# Side-chain changes in a minibinder against a DUF306 protein

The starting design was a helical, 94-residue minibinder modelled against a DUF306 domain-containing protein from Pacificitalea manganoxidans.

Target: MYEFAPTGGVCLRRVFGVGRCRLAAAAIMVLAGSAISVQAEKTLSEFAGNQSEWVLVAIDGAPAPDGVTLTFPVPNRISGQGPCNSYSAQIVAPFPWFSLAGITATRMVCPALEAEQRYFSILEHMSAVELNGASMTLTGAGESLRYRAR

Starting design: MSVEEMKKFPPKEFFDELEELLKKYDGKNPEKVIKKLRKIMKKHASKPFSSKEMKKRAEKYMLEAAALLFEEKGLLNEEVEKLFEELLDKIENQ

The two are predicted to dock like this:
Amino acid sequence: MYEFAPTGGVCLRRVFGVGRCRLAAAAIMVLAGSAISVQAEKTLSEFAGNQSEWVLVAIDGAPAPDGVTLTFPVPNRISGQGPCNSYSAQIVAPFPWFSLAGITATRMVCPALEAEQRYFSILEHMSAVELNGASMTLTGAGESLRYRAR
Amino acid sequence: MSVEEMKKFPPKEFFDELEELLKKYDGKNPEKVIKKLRKIMKKHASKPFSSKEMKKRAEKYMLEAAALLFEEKGLLNEEVEKLFEELLDKIENQ
């Protein structure tokens, strides 16, 4: 009841959520009532808890460097402490898929810089996230990062 | 957003398989192509995810992307739309 039909097109209300019709354009127009449908999916930060701090506990199943963290300061960003530097990145894929648009970090030099370079290299190739209670696992490119909430 | 833009992000291999599927589709047997789509979606959702909830979420995204591609290629008609809606029901009830 809130769908616009384009010129002779069809509508995939339930697949697209809000009254999306077969158009060249994204959904515009009519909002329907009942099929709030699935369009209001939680973001990663909402699902993970936006005030939680996640501590890295394993890289590819091996013990991680101490003190490495990941947080969700706003819905589509991560921030944290790397082995040497604090870092931030934008999340550009929809949960539960994962992708970062590059990692920005402070530029301190410390004894753990090689571990940090490895961590950032792995992190920037993560492509999926799975949450299980207080455990969060990122996977991608044949590697994994496991975190725990504290 | 176009499929070319979506292919820059995960799940990249799904988009490649989806495009290959549609290159072979001649428009005559939509039920068969949707069954193949479901198999591809399940494969890619099962690679990184073990929980039912994450698999469902991943499959819903892939279904939305597939519907966009069908629409871009002019393959989304009333019969195909109904099949997409039925597939969504199956995903939600699995």
């Amino acid at each position: 009841m809130y769908e616009f039909a384009p010129t002779g097109g069809v509508c995939l209300r339930r697949v697209f959520g809000v009254g999306r019709c077969r158009l060249a354009a994204a959904a515009i127009m009519v909002l329907a009532g009942s099929a709030i449908s699935v369009q209001a999916e939680k973001t990663l930060s909402e699902f993970a808890g936006n005030q939680s701090e996640w501590v890295l506990v394993a890289i590819d199943g091996a013990p991680a460097p101490d003190g490495v963290t990941l947080t969700f300061p706003v819905p589509n960003r991560i921030s944290g402490q790397g082995p040497c530097n604090s870092y931030s990145a934008q999340i550009v894929a929809p949960f539960p898929w994962f992708s970062l648009a590059g990692i920005t970090a402070t530029r301190m030099v410390c004894p753990a810089l090689e571990a940090e370079q490895r961590y950032f290299s792995i992190l920037e190739h993560m492509s999926a996230v799975e949450l299980n209670g207080a455990s969060m696992t990122l996977t991608g490119a044949g590697e994994s990062l496991r975190y725990r909430a504290r | 957003m176009s499929v070319e833009e979506m292919k820059k992000f995960p799940p990249k291999e799904f988009f490649d398989e989806l495009e290959e599927l549609l290159k072979k589709y001649d428009g005559k047997n939509p039920e068969k192509v949707i069954k193949k789509l479901r198999k591809i979606m399940k494969k890619h959702a099962s690679k990184p995810f073990s929980s039912k909830e994450m698999k469902k979420r991943a499959e819903k995204y892939m279904l939305e992307a597939a519907a966009l591609l069908f629409e871009e290629k002019g393959l989304l008609n009333e019969e195909v739309e109904k099949l997409f809606e039925e597939l969504l029901d199956k995903i939600e009830n699995q």

Binder residues 9–11, 48–49 and helix 4 gathered around the target's V92–S99 loop, especially W97. Binder S50 and S51 hydrogen-bonded to target E130, while R57 and K60 formed salt bridges with target E41. Structures and outcomes alike were computed, with nothing measured at the bench.

## Trial 1: P48T

Binder P48 lay against target W97 and A128. With threonine there, the design scored below the start. T48 kept only W97, the pose shifted, and binder S51 lost a hydrogen bond to target E130. A small polar side chain may suit this nonpolar patch poorly.

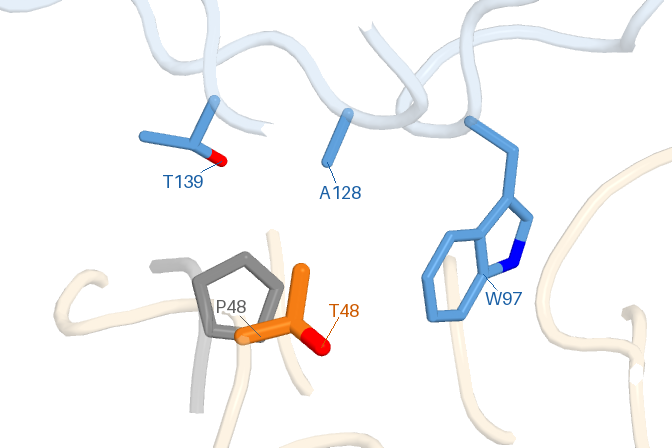
P48T near target W97, A128 and T139, with the old side chain gray, the new orange and target residues blue. Throughout, dashed lines are the polar contacts of just the one model drawn; the text counts only contacts that most of the models share.

## Trial 2: R57P, L76Q, F84M, E92P

Of these binder residues, only R57 had steady contacts, with target E41, F95 and P96. The predicted effect was negative. P57 retained just P96, and proline may have strained helix 4, although the other changes could have contributed.

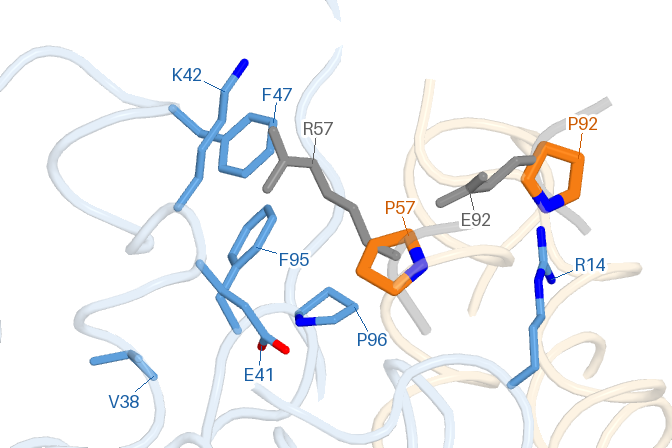
R57P and E92P with target R14, E41, F95 and P96.

## Trial 3: P10S, E53F

Binder P10 touched target W97, S99 and S127, and E53 touched target F47. The pair was predicted to impair binding severely. The model could not place the binder reliably, leaving no contacts to explain why.

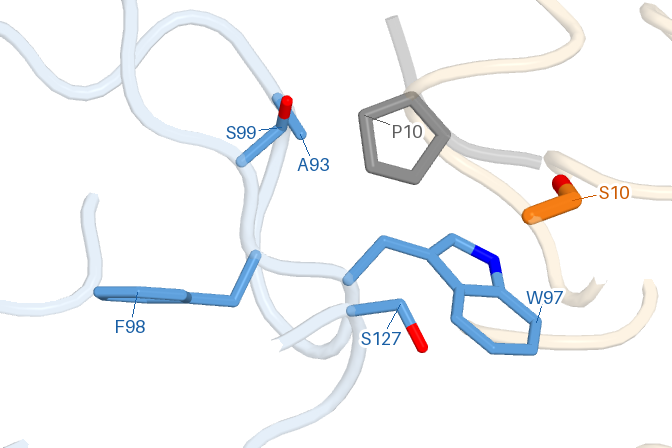
P10S near target W97, S99 and S127.

## Trial 4: L76F

Binder loop residue L76 made no lasting target contact. Phenylalanine was predicted to improve binding, and this design became the running best. The larger ring reached target R14 and V15, probably adding buried surface, although binder P48 loosened its contacts.

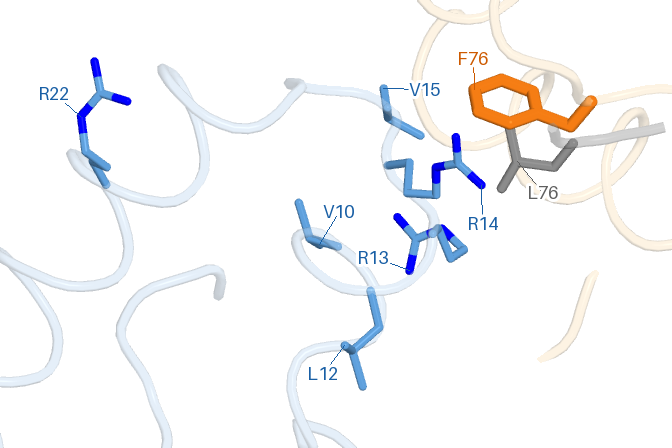
L76F near target R14 and V15.

## Trial 5: P10M, P48I, M54F, Y61Q

Binder P10 touched target A93, W97 and S99, while P48 only grazed the target. M54 met target F47, F95 and E130, and Y61 met target P94 and W97.

The variant scored above the running best, and all four changes were kept. M10 and I48 rested on target W97, F54 spanned target F95, P96 and V129–L131, and Q61 added a hydrogen bond to the target F95 backbone. Fuller packing between loop and strand may have helped, but no change was isolated.

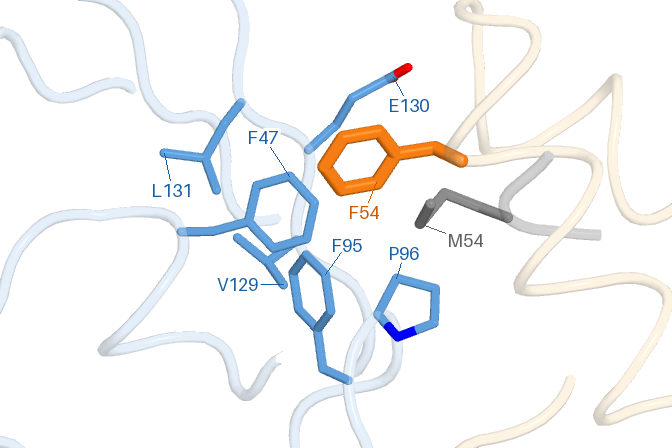
M54F among target F95, P96 and V129–L131.

## Trial 6: F9L, E85D

Binder F9 now covered target A93, P94 and W97, whereas E85 skimmed target F16 and G19. The changes were predicted to be harmful. L9 reached only A93, suggesting that leucine could not replace the ring's broad face; D85 remained peripheral.

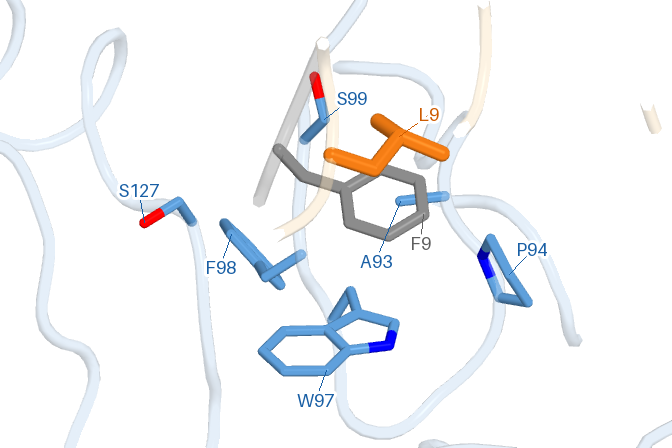
F9L near target A93, P94 and W97.

## Trial 7: L63T, L88F

Binder L63 brushed target F16, and L88 had no steady partner. The pair was predicted to be harmless but offered no gain, and was dropped. Neither new residue engaged the target.

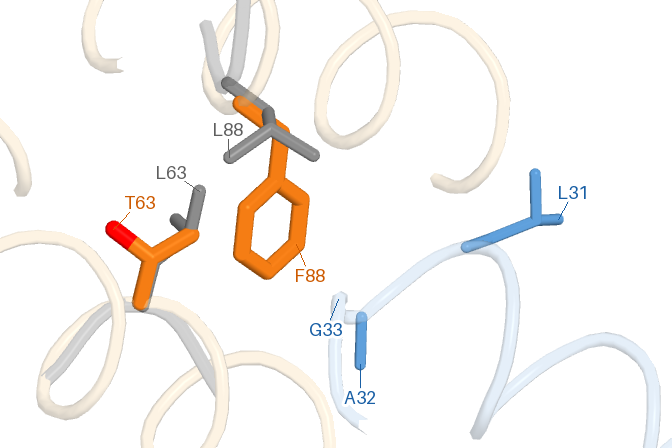
L88F and L63T with target L31–G33, the old binder laid onto the new pose.

## Trial 8: F9L, L63G

The same binder F9 change, at target A93, P94 and W97, was paired with glycine at L63, near target F16. The predicted effect was strongly negative. Neither replacement held a target contact, and binder S51 lost a hydrogen bond to target E130. Glycine may have destabilized helix 4, compounding the loss of the ring.

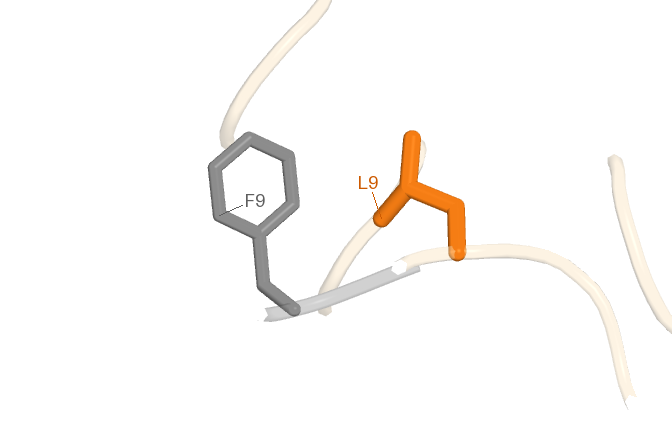
F9L, the old binder laid onto the new pose, with no target residue close enough to draw.

## Trial 9: M1L, F9M, F49Y, E53D

Binder M1 touched target P94, and F9 the target's A93, P94 and W97. F49 contacted target P96, W97, A128 and E130, and E53 met target F47.

This variant scored far below the running best. Y49 added a hydrogen bond to the target P96 backbone, but L1 lost contact, M9 lost W97, and D53 scarcely reached F47. Those losses plausibly outweighed the new bond.

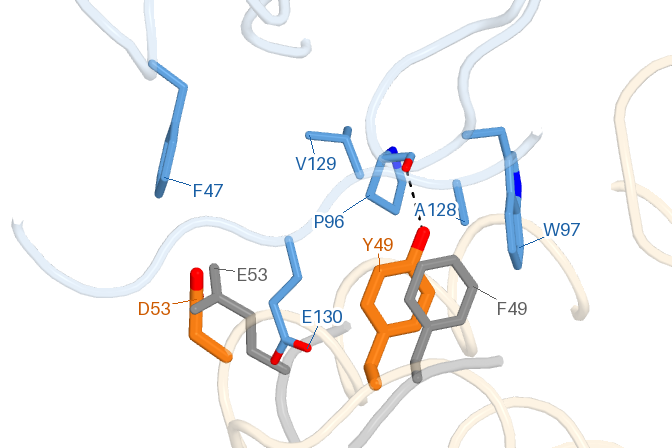
F49Y and E53D near target F47, P96, W97 and E130.

## Trial 10: L63Q

Binder L63 had only its faint contact with target F16. Glutamine alone was predicted to impair binding greatly, and no dependable pose emerged. So faint a contact does not explain this. Position 63 may support the binder's fold, with threonine an adequate substitute but glutamine or glycine not.

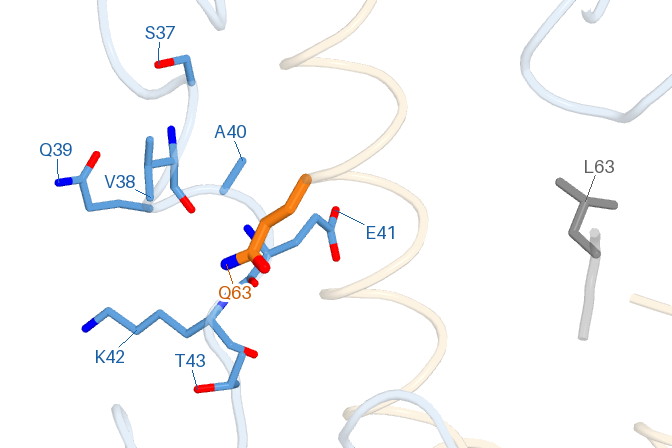
L63Q near target S37–T43, the variant laid onto the earlier design's pose.

## Trial 11: F54Q, R57L

Binder F54 spanned target F95, P96 and V129–L131. R57 paired with target E41 and lay along target F47, F95 and P96. The predicted effect was neutral, and neither change was kept. Q54 hydrogen-bonded to the target V129 and L131 backbone, while L57 preserved the packing without the salt bridge. Gains and losses may have balanced.

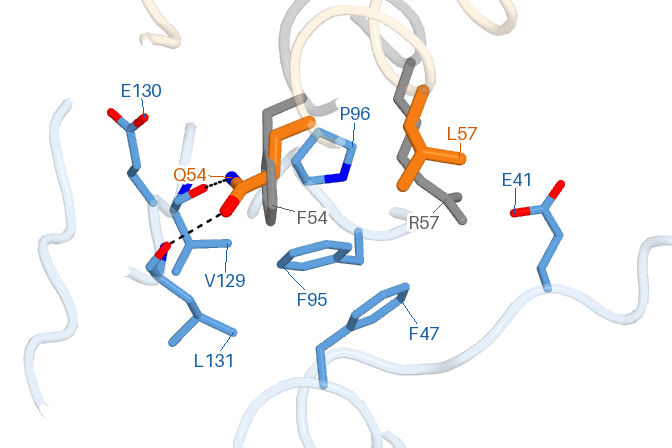
F54Q and R57L near target E41, F95, V129 and L131.

## Trial 12: K82E

Binder K82, in helix 5, had no persistent target partner. Reversing its charge left predicted binding about the same, so lysine stayed. E82 likewise found no partner.

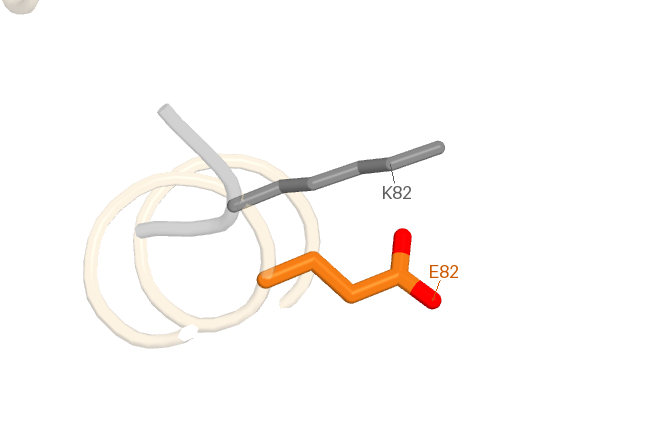
K82E, with no target residue close enough to draw.

## Trial 13: F49Y, E64I

Binder F49 sat against target P96, W97, A128 and E130, while E64 grazed target V15 and F16. The predicted effect was positive, and both changes were carried forward. Y49 kept that packing and hydrogen-bonded to the target P96 backbone, though binder Q61 lost its bond to target F95. I64 made no steady contact. The added hydroxyl may have helped, but it was not tested alone.

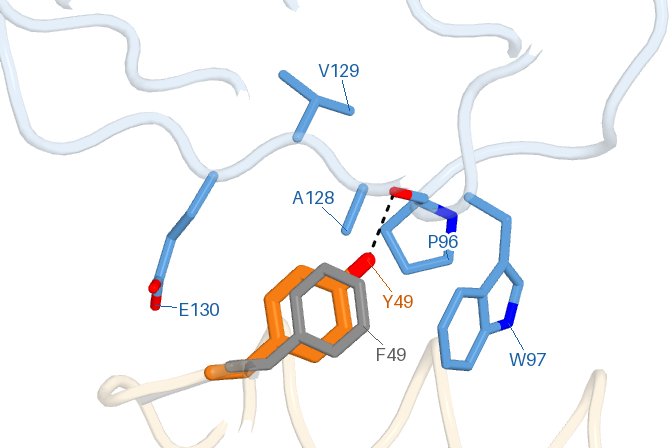
F49Y near target P96, W97, A128 and E130.

## Trial 14: M6R, F76L

Neither binder M6 nor, by now, F76 held a target contact. The pair was predicted to be helpful and joined the running best, undoing L76F. R6 only brushed target P94 and L76 stayed clear, so their contacts did not explain the gain.

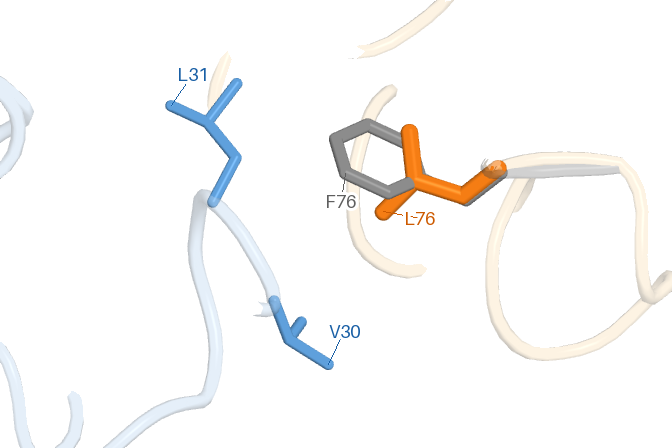
F76L near target V30 and L31, the old binder laid onto the new pose.

## Trial 15: R6Y, F9I, R57A, K82E

Binder R6 grazed target P94, and F9 covered target A93, P94, W97, S99 and S127. R57 lay along target F47, F95 and P96, and K82 sat near the like-charged target R22.

The set was predicted to be very harmful. I9 lost P94 and S127, and A57 lost F47; Y6 still grazed P94 and E82 had no partner. Smaller side chains at 9 and 57 probably thinned the packing.

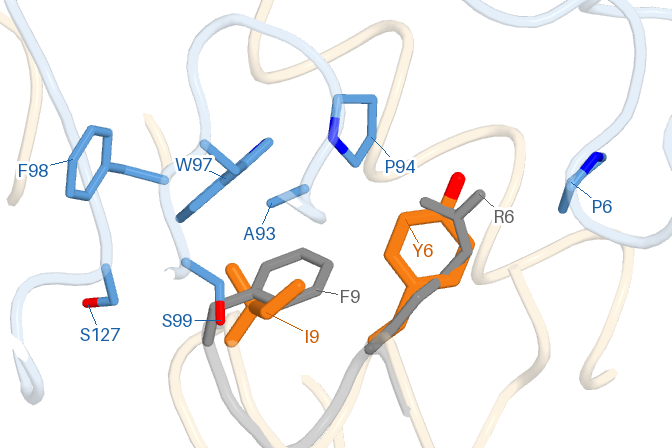
F9I and R6Y near target P94, W97 and S127, the old binder laid onto the new pose.

## Trial 16: M1F, R6E, F9Y, S50A

Binder M1 touched target P94, R6 brushed it, F9 made its broad contact around target W97, and the S50 backbone bonded to target E130. The design scored far below the running best. F1 and E6 were out of contact, Y9 lost target S99 and S127, and A50 kept the backbone bond. A loosened N-terminal segment was one possible cause.

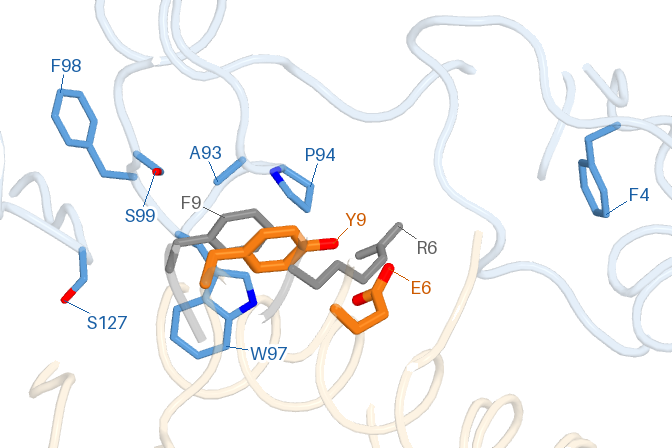
F9Y and R6E near target P94, W97, S99 and S127.

## Trial 17: Y49F, I64K

Binder Y49 hydrogen-bonded to the target P96 backbone, and I64 had no steady contact. The variant scored about level with the running best and was not kept. F49 retained the packing without that bond, while binder K64 and Q61 gained a salt bridge and a hydrogen bond to target E41, perhaps compensating.

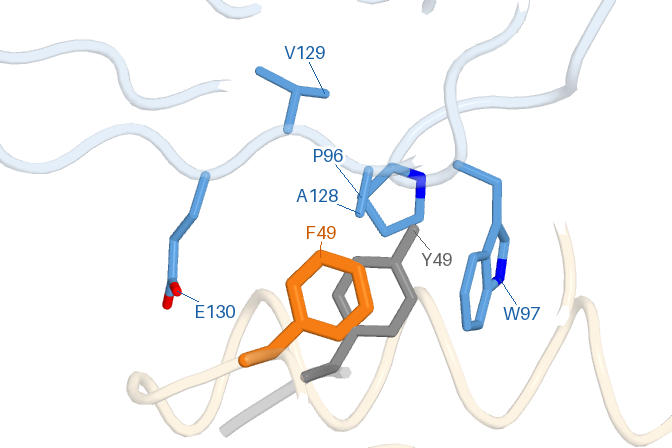
Y49F near target P96, W97, A128 and E130.

## Trial 18: F9Y, F84I

Binder F9 contacted target A93, P94, W97, S99 and S127, while F84 had no lasting partner. The changes were predicted to be harmless, without benefit, and were dropped. Y9 preserved all those contacts and I84 made none, so tyrosine alone was unlikely to explain trial 16.

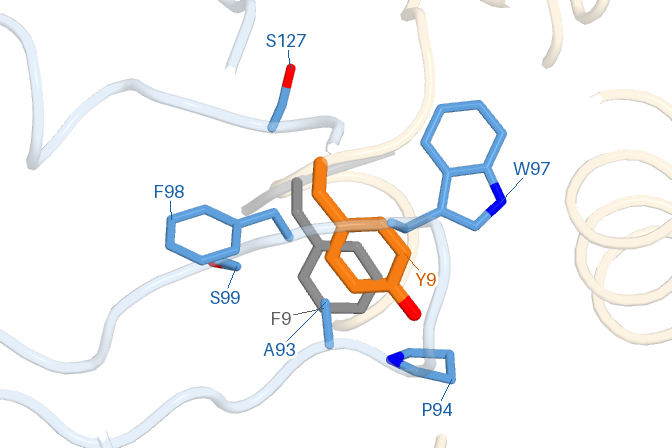
F9Y near target A93, P94, W97, S99 and S127.

## The final design

The best design came from trial 14 and carried M6R, P10M, P48I, F49Y, M54F, Y61Q and E64I. It scored far above the start, with a confidently modelled interface.

Final design: MSVEERKKFMPKEFFDELEELLKKYDGKNPEKVIKKLRKIMKKHASKIYSSKEFKKRAEKQMLIAAALLFEEKGLLNEEVEKLFEELLDKIENQ

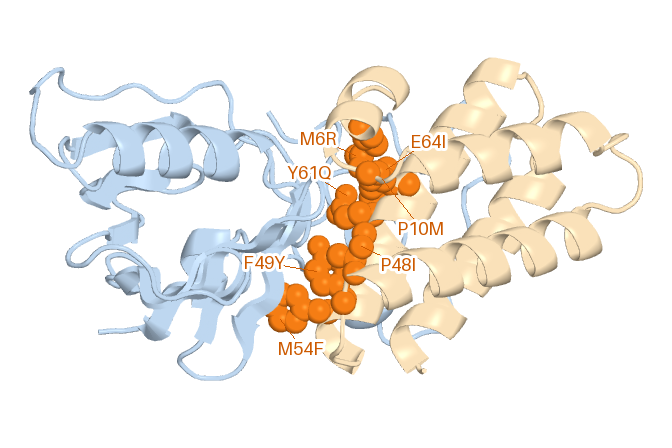
The final complex, target pale blue and binder pale orange, with side chains that differ from the start as orange spheres.

## What the target wants from a binder

The predictions favored broad packing around the target's A93–W97 loop, with W97 enclosed by binder residues 9–11, 48, 49, 58, 61 and 62. They favored an aromatic ring at 9, and the best design paired nonpolar M10 and I48 with an aromatic at 49, where either tyrosine or phenylalanine served.

Against the target's A128–L131 strand, the favored designs kept hydrogen bonds from binder S50 and S51 to E130. Position 54 could pack with phenylalanine or, alongside L57, bond to the strand with glutamine. Position 57 appeared to need length, arginine or leucine, more than charge, while binder K60 supplied a salt bridge to target E41.

The predictions argued against threonine at 48 and glutamine at 63. On evidence from combined changes, they also disfavored aliphatic residues at 9, proline or alanine at 57, glycine at 63, and P10S with E53F.